The target is PRTRC system protein C from Pandoraea.

Target sequence: MKTEALQREFRYNSVKLADPAPAFTVQQVRDFYANTYPEIVNADIEGPEMAGSKQVYTFRRAVGTKGCVPISVKAARLMSLAEMGDVPAREHSFIGKLNRALNSGQVVAIPDRELRRIHRLYDEHAGEKA

Starting minibinder sequence: SLLRKAFKELEEKYGLRIFMFPELNENSGIFEIEIIVRSKKKGSDDGMTIFAFDKDFKKAHEKALKLLAKELEKKGKDTKKFKKNRKKFLKSL

Predicted structure:
């Protein structure tokens, strides 16, 4: 009878990464991917979490927003909340403009002040308290 | 790393820190590449964040790195070496 080792899955934030070698420790896997994403060496190592028969390890970014919610997801949620009247009316134009930019453009550059406004609105109206 | 080489000259010459993170919108299956540019110079207006979107992983990176070059050029930065190293990084994906 042959027993199978648990499969490992790695993620850099939300992006799945291949297991480069079954003999690598989790730290060695992180270091391997530093050749592609040098900031991964500073990432927090989370896990394992079980997903079916897989052990899932996540390398969580240390810079920027750590929540791993893509900006497109935040913008869509804010739009839904605004449509339901759950966000103050003074924010509706901004949320609408944000969603139009993200939906119609394939790239966007956002000044830091505007990015902070997006995150604040999400945290206030869409995010759960811990 | 090839990404480090692509950013290094810009960071050293212009006092910047440049970070790039891949993300996935699991609902749509669309990759989001986030590039964060921070300035080491107090009061500088060089700081920005770029988002690029594509279902194709490599294309999402390419779009992000192209916009980075354009935005830096708007700010008067020389991107010639960055563009050369960008090409090498994209081939490695």
């Amino acid at each position: 009878m042959k027993t199978e080792a648990l499969q490992r899955e790695f993620r850099y934030n939300s992006v799945k990464l291949a297991d480069p070698a079954p003999a690598f420790t989790v730290q060695q896997v992180r270091d391997f991917y530093a050749n592609t994403y040098p900031e991964i060496v500073n990432a927090d190592i989370e896990g394992p979490e079980m997903a079916g028969s897989k052990q899932v390890y996540t390398f969580r970014r240390a810079v920027g927003t750590k929540g791993c919610v893509p900006i497109s997801v935040k913008a869509a949620r804010l739009m839904s909340l605004a449509e339901m009247g759950d966000v103050p009316a003074r924010e509706h134009s901004f949320i609408g403009k944000l969603n139009r930019a993200l939906n119609s453009g394939q790239v966007v550059a956002i000044p830091d002040r505007e990015l902070r406004r997006i995150h604040r609105l999400y945290d206030e109206h869409a995010g759960e308290k811990a | 790393s090839l990404l480090r080489k692509a950013f290094k000259e810009l960071e050293e010459k212009y006092g910047l820190r440049i970070f790039m993170f891949p993300e996935l919108n699991e609902n749509s299956g669309i990759f989001e590449i986030e590039i964060i540019v921070r300035s080491k110079k107090k009061g500088s207006d060089d700081g920005m964040t770029i988002f690029a979107f594509d279902k194709d992983f490599k294309k999402a990176h390419e779009k992000a790195l192209k916009l980075l070059a354009k935005e830096l050029e708007k700010k008067g930065k020389d991107t010639k070496k960055f563009k050369k190293n960008r090409k090498k990084f994209l081939k490695s994906l």

Every structure and binding outcome here comes from prediction, and nothing has been measured.

The first mutant carries p.Met20Glu in binder strand 1, where methionine grazes target Tyr37. It ranks worse than the start, which remains the working design. No reliable binding mode emerges, perhaps because a charge is poorly tolerated beside the aromatic ring.

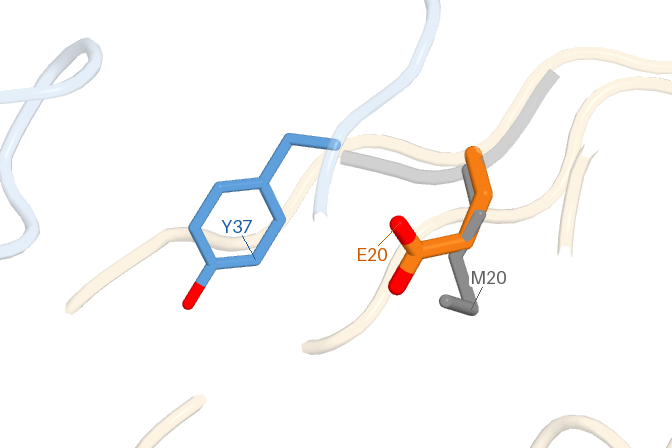
Binder change p.Met20Glu beside target Tyr37, with the old side chain gray, the new one orange and the target blue. Here and below, any dashes link polar atoms that lie close in one sampled model; the text goes by what most predictions agree on, which may be fewer bonds.

In strand 3, p.Met48Phe replaces a methionine that lightly contacts target Ile110 and Asp112. The mutant outperforms in silico and becomes the working design. Binder Phe48 and Gly47 both form backbone hydrogen bonds to target Asp112, and binder Ala52 meets target Val107. Phenylalanine may steady the strand for pairing with the target.

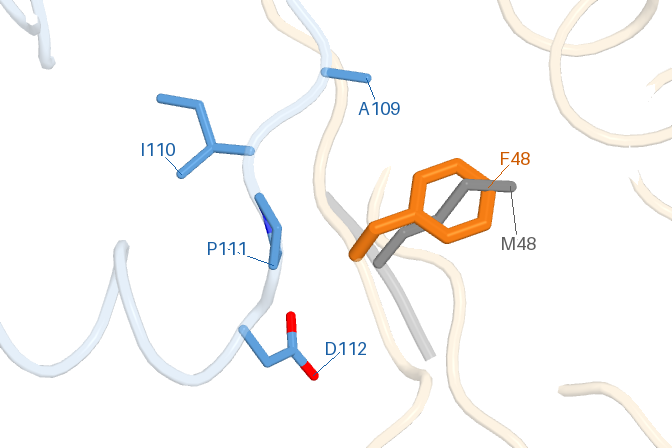
Change p.Met48Phe with target Ala109 through Asp112.

The change p.Leu3Phe enlarges a helix 1 residue resting against target Pro38. Predicted affinity is essentially unchanged, so leucine stays. The ring meets target Thr36 instead, and contacts gained and lost elsewhere may cancel.

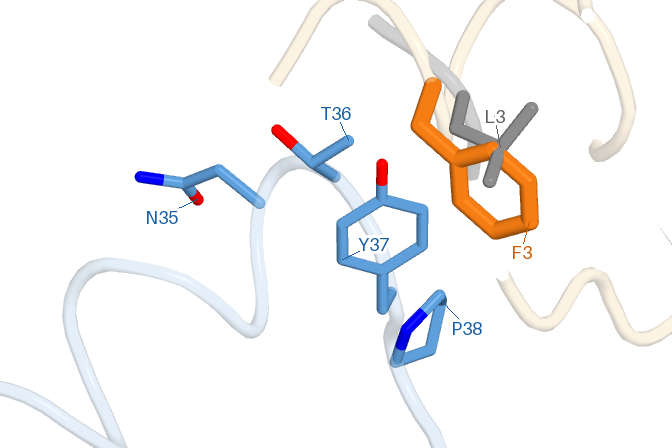
Change p.Leu3Phe with target Asn35 through Pro38.

The next mutant combines p.Met20Leu, p.Ile36Val, p.Thr49Val and p.His61Tyr. Binder Met20 and Ile36 contact target Tyr37 and Val63, respectively. Binder Thr49 pairs with target Ile110 and touches Leu115, while binder His61 hydrogen-bonds to target Tyr37. The combination comes out far behind in the prediction and is dropped. Val49 preserves threonine's contacts, but Val36 has no stable partner, Leu20 only brushes target Glu39, and Tyr61 bonds to the backbone of target Thr36. Lost interactions with Tyr37 may matter, though no change is isolated.

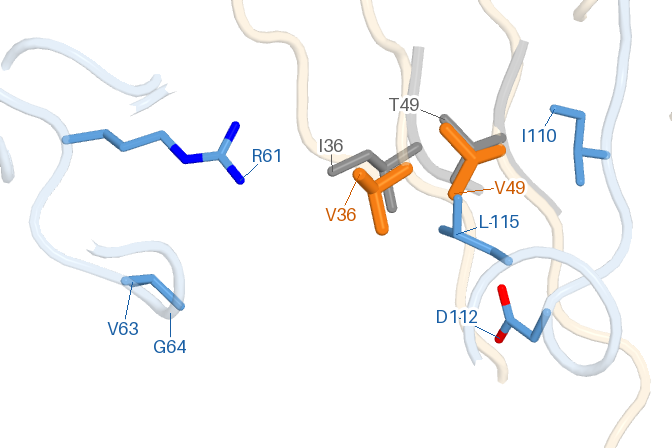
Changes p.Thr49Val and p.Ile36Val with target Val63, Ile110 and Leu115.

Four strand phenylalanines are replaced in p.Phe21Asp, p.Phe31Tyr, p.Phe51Tyr and p.Phe53Tyr. Phe21 contacts target Tyr12, Glu39, Arg61 and Val63, and Phe31 meets target Val15. Phe51 lies among target Ile71, Val108, Ile110 and Leu115, while Phe53 touches target Leu102 and pairs with Gln106. Predicted affinity increases, and all four changes enter the working design. Asp21 hydrogen-bonds to target Tyr12 and forms a salt bridge with Arg61. Tyr31 keeps its contact, and Tyr51 and Tyr53 retain backbone bonds to target Val108 and Gln106. The new polar interactions may help, but the credit belongs to the set.

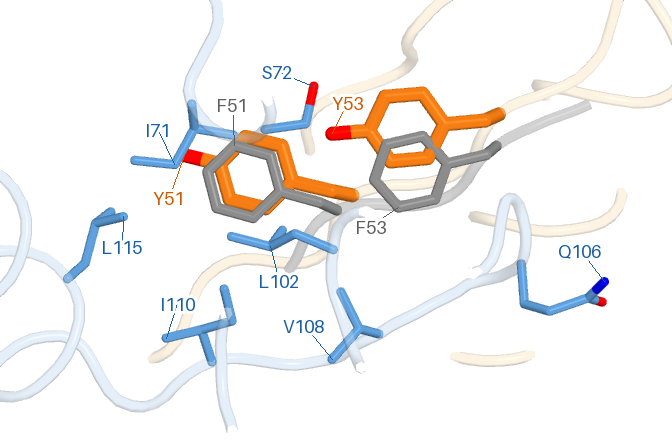
Changes p.Phe51Tyr and p.Phe53Tyr with target Ile71, Leu102, Gln106 and Val108.

With p.Phe19Asn, strand 1 exchanges a ring lying against target Pro38 for a small amide. The mutant ranks about level and is not adopted. Asn19 only skims the proline, suggesting that the ring contributes little here.

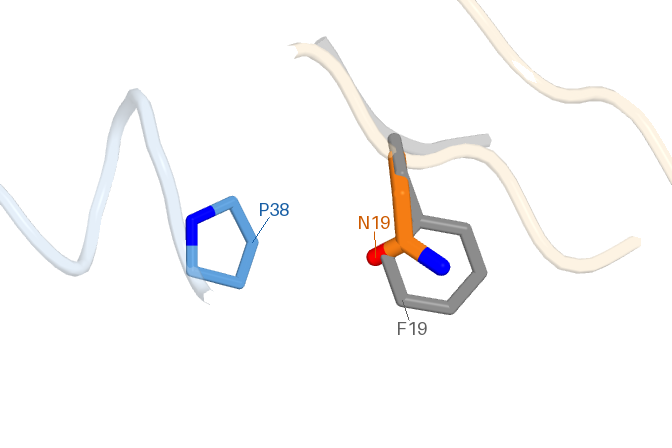
Change p.Phe19Asn with target Pro38.

The change p.Asp21Tyr replaces the aspartate bonded to target Tyr12 and Arg61. This mutant underperforms in silico, and aspartate stays. Tyr21 lies against target Glu39 and Arg61, which apparently does not repay the lost hydrogen bond and salt bridge in this background.

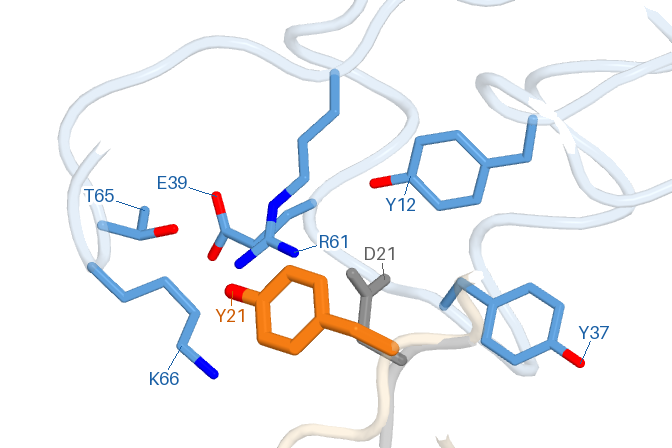
Change p.Asp21Tyr with target Tyr12, Glu39 and Arg61.

Next come p.Gly47Leu and p.His61Trp. The loop glycine pairs with the backbone of target Asp112, and the helix 2 histidine hydrogen-bonds to target Tyr37. The mutant ranks far worse and is discarded. It cannot be placed reliably on the target. Leucine may restrict a turn that glycine allows, or tryptophan may crowd the tyrosine.

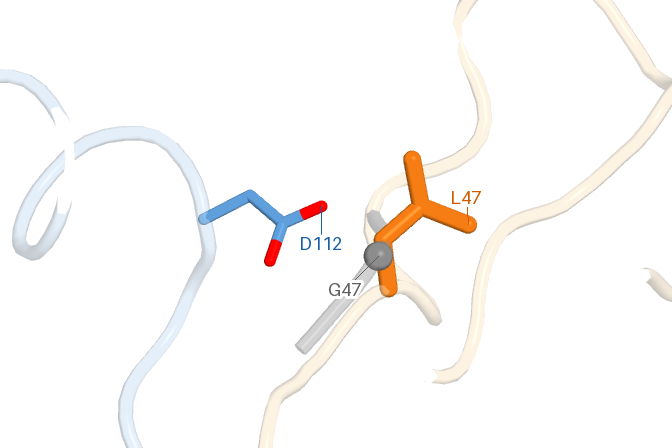
Change p.Gly47Leu, overlaid on the working design's pose, with target Asp112.

Another pair, p.Glu23Asp and p.Ala52Leu, alters a glutamate salt-bridged to target Arg61 and an alanine touching target Val107. Predicted affinity decreases sharply, so neither is kept. The shorter Asp23 loses the bridge. Leu52 still meets Val107, but binder Leu67 loses target Val108. Either reduced reach or added bulk could be responsible.

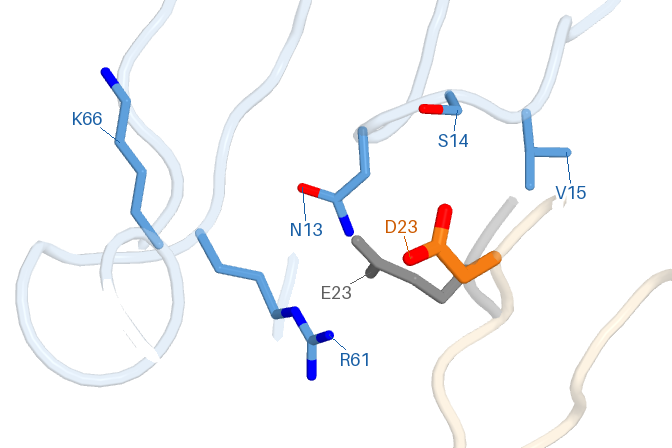
Change p.Glu23Asp with target Asn13, Ser14, Val15 and Arg61.

In helix 1, p.Arg4Gln neutralizes a residue lying against target Asn35. The mutant falls far behind in the prediction, and arginine is retained. Gln4 still touches Asn35, so the contacts do not explain the drop.

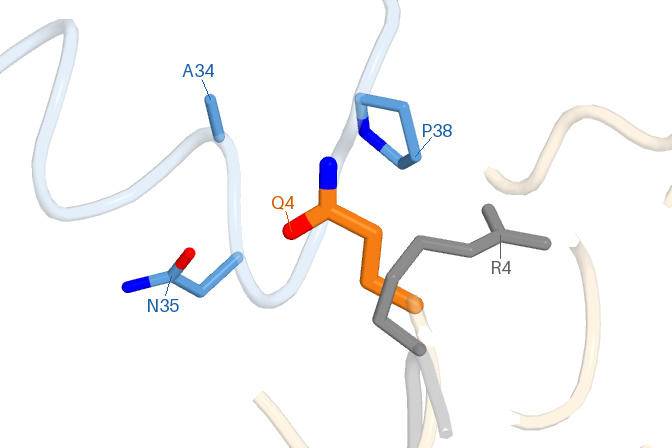
Change p.Arg4Gln with target Ala34, Asn35 and Pro38.

A further mutant joins p.Tyr31Phe, p.Asp45Glu, p.Ile50Thr and p.Tyr53Asp. Binder Tyr31 and Ile50 contact target Val15 and Ala109, respectively. Asp45 forms a salt bridge with target Arg116, and Tyr53 meets target Gly105 and Gln106. The set underperforms heavily in silico and is rejected. Its placement is uncertain, possibly because the more polar residues weaken strand 3, though the four effects cannot be separated.

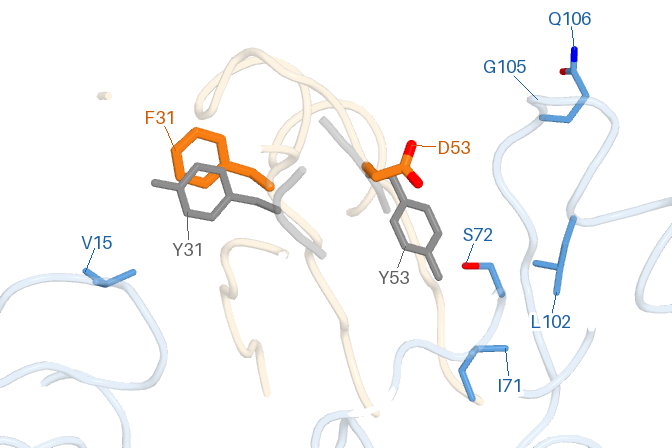
Changes p.Tyr53Asp and p.Tyr31Phe with target Val15, Leu102, Gly105 and Gln106.

The changes p.Met20His, p.Glu26His, p.Ile50Phe and p.Lys63Ile also arrive together. Met20 contacts target Tyr37, Glu26 hydrogen-bonds to target Ser14, Ile50 meets target Ala109, and Lys63 brushes target Gly105 and Val107. This mutant ranks far worse, leaving the working design intact. With no dependable model of the complex, the cause stays unresolved.

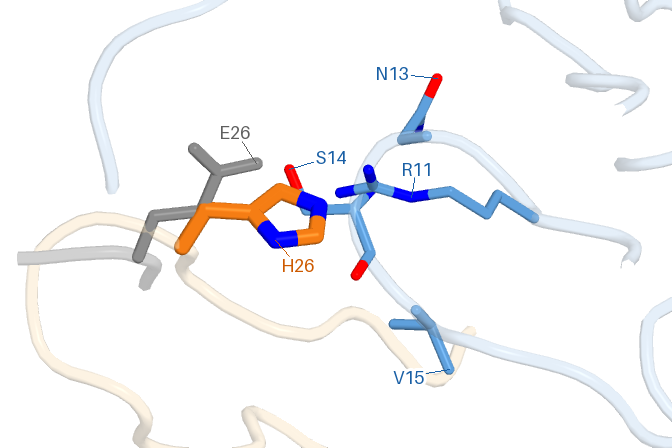
Change p.Glu26His, overlaid on the working design's pose, with target Arg11, Asn13, Ser14 and Val15.

Now p.Phe19Asn returns alongside p.Asp21Phe, replacing the ring against target Pro38 and the aspartate bonded to target Tyr12 and Arg61. The pair comes out ahead in the prediction and joins the working design. Asn19 contacts target Glu39, and Phe21 spans target Glu39, Arg61 and Thr65. Binder Glu34 takes over the salt bridge to Arg61, while binder Glu23 hydrogen-bonds to target Asn13. Since p.Phe19Asn alone is neutral, the gain probably depends on Phe21, perhaps helped by its smaller neighbor. The earlier Tyr21 differs both in its hydroxyl and in having Phe19 beside it.

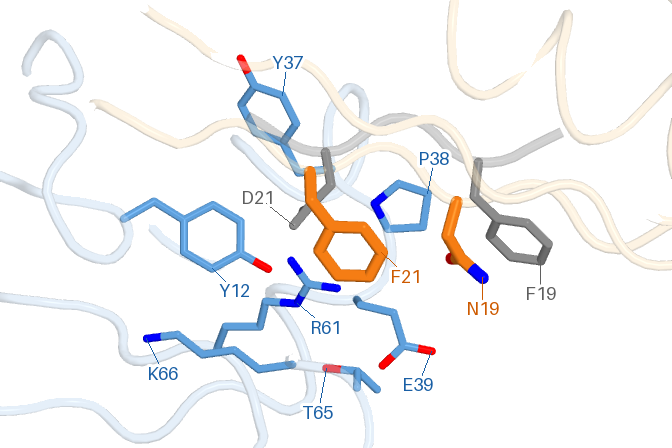
Changes p.Asp21Phe and p.Phe19Asn with target Pro38, Glu39, Arg61 and Thr65.

In strand 3, p.Tyr51Arg replaces a ring surrounded by target Ile71, Leu102, Val108 and Ile110. Predicted affinity decreases steeply, and tyrosine stays. No trustworthy binding mode is found. This nonpolar patch accommodates phenylalanine or tyrosine, but probably offers nothing to offset burying a charge.

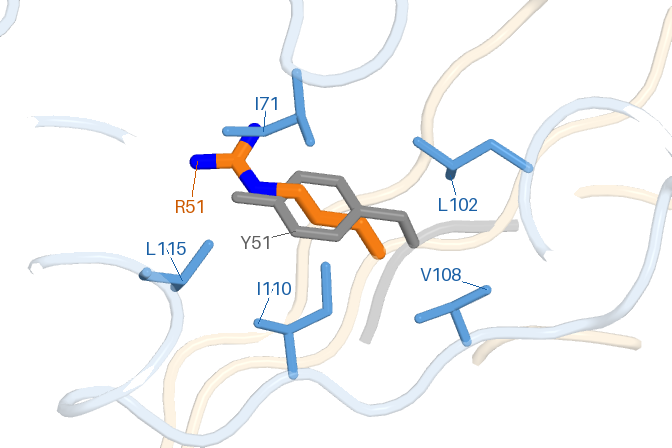
Change p.Tyr51Arg with target Ile71, Leu102, Val108, Ile110 and Leu115.

The pair p.Asn19Glu and p.Leu24Gly alters strand 1 residues touching target Glu39 and Ser14, respectively. The mutant ranks far worse and is set aside. Glu19 brings its negative charge close to that of target Glu39, while Gly24 trades side-chain contact for a backbone hydrogen bond to Ser14. Repulsion, a more flexible strand, or both may account for the result.

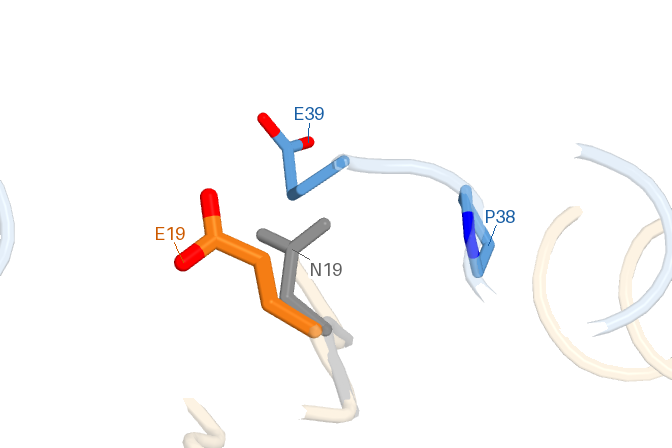
Change p.Asn19Glu with target Pro38 and Glu39.

With p.Phe21Gln, an amide replaces the ring against target Glu39, Arg61 and Thr65. The mutant comes out behind in the prediction, so phenylalanine remains. Gln21 hydrogen-bonds to target Tyr12 and still touches Glu39, but leaves Arg61 and Thr65. It plausibly falls short because it offers neither phenylalanine's broad surface nor aspartate's charge.

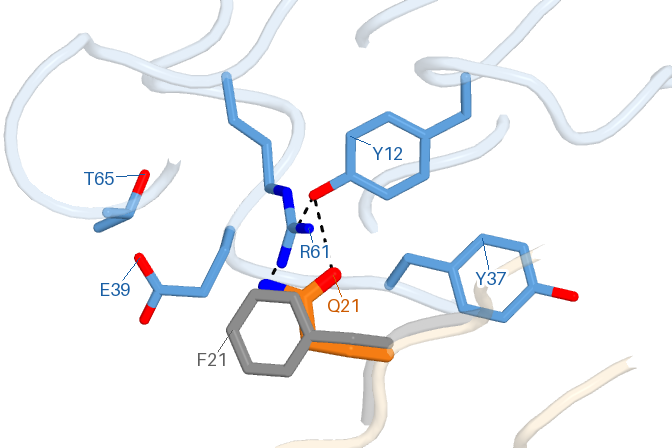
Change p.Phe21Gln with target Tyr12, Glu39, Arg61 and Thr65.

The changes p.Glu34Val and p.Tyr53Phe affect the strand 2 glutamate bridged to target Arg61 and the tyrosine against target Leu102. Together they underperform in silico and are not kept. Val34 makes no lasting target contact, whereas Phe53 keeps target Leu102 and adds Ser72. The lost salt bridge is a likely contributor, although neither change is tested alone.

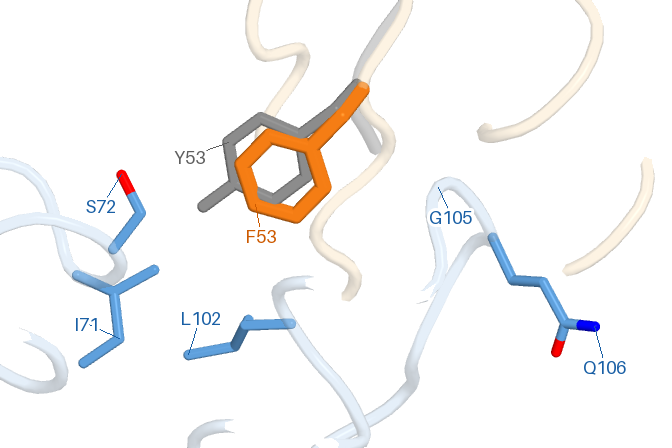
Change p.Tyr53Phe with target Ile71, Ser72 and Leu102.

The best design overall carries p.Phe19Asn, p.Phe31Tyr, p.Met48Phe, p.Phe51Tyr and p.Phe53Tyr, with binder position 21 back at its original phenylalanine. It ranks far better than the start, and its interface is predicted with confidence.

Final sequence: SLLRKAFKELEEKYGLRINMFPELNENSGIYEIEIIVRSKKKGSDDGFTIYAYDKDFKKAHEKALKLLAKELEKKGKDTKKFKKNRKKFLKSL

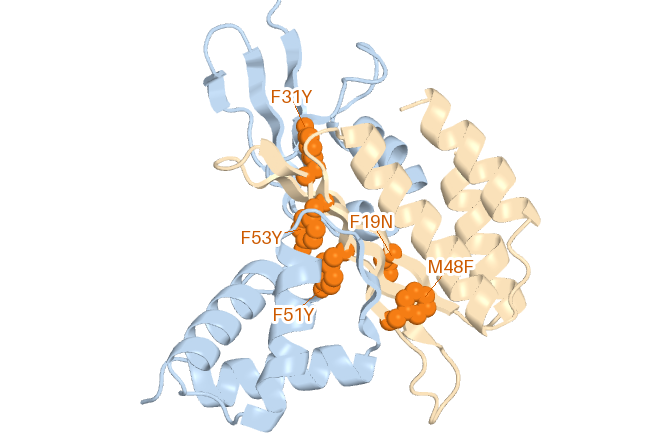
The final complex, with the target pale blue, the binder pale orange and side chains that differ from the start as orange spheres.

The predictions favor a binder whose strand 3 and preceding loop pair with the backbone of target Val108, Ile110 and Asp112. Binder Phe48, the only change to help on its own, appears to support this pairing. Binder position 51 suits an aromatic ring facing target Ile71, Leu102, Val108 and Ile110, flanked by binder Ile50, Ala52 and another ring at 53.

At the second patch, the predictions favor binder Phe21 against target Arg61, with a neutral Asn19 beside it and an acidic Glu34 to complement the arginine. They also favor keeping binder Arg4 by target Asn35, and binder Met20 and, less certainly, His61 by target Tyr37.

Single changes in the binder argue against arginine at 51, glutamate at 20, glutamine at 4, and tyrosine or glutamine at 21. More tentatively, the combined mutants suggest avoiding an acid next to target Glu39, extra bulk at binder positions 47, 52 and 61, and small polar side chains at binder positions 50 and 53.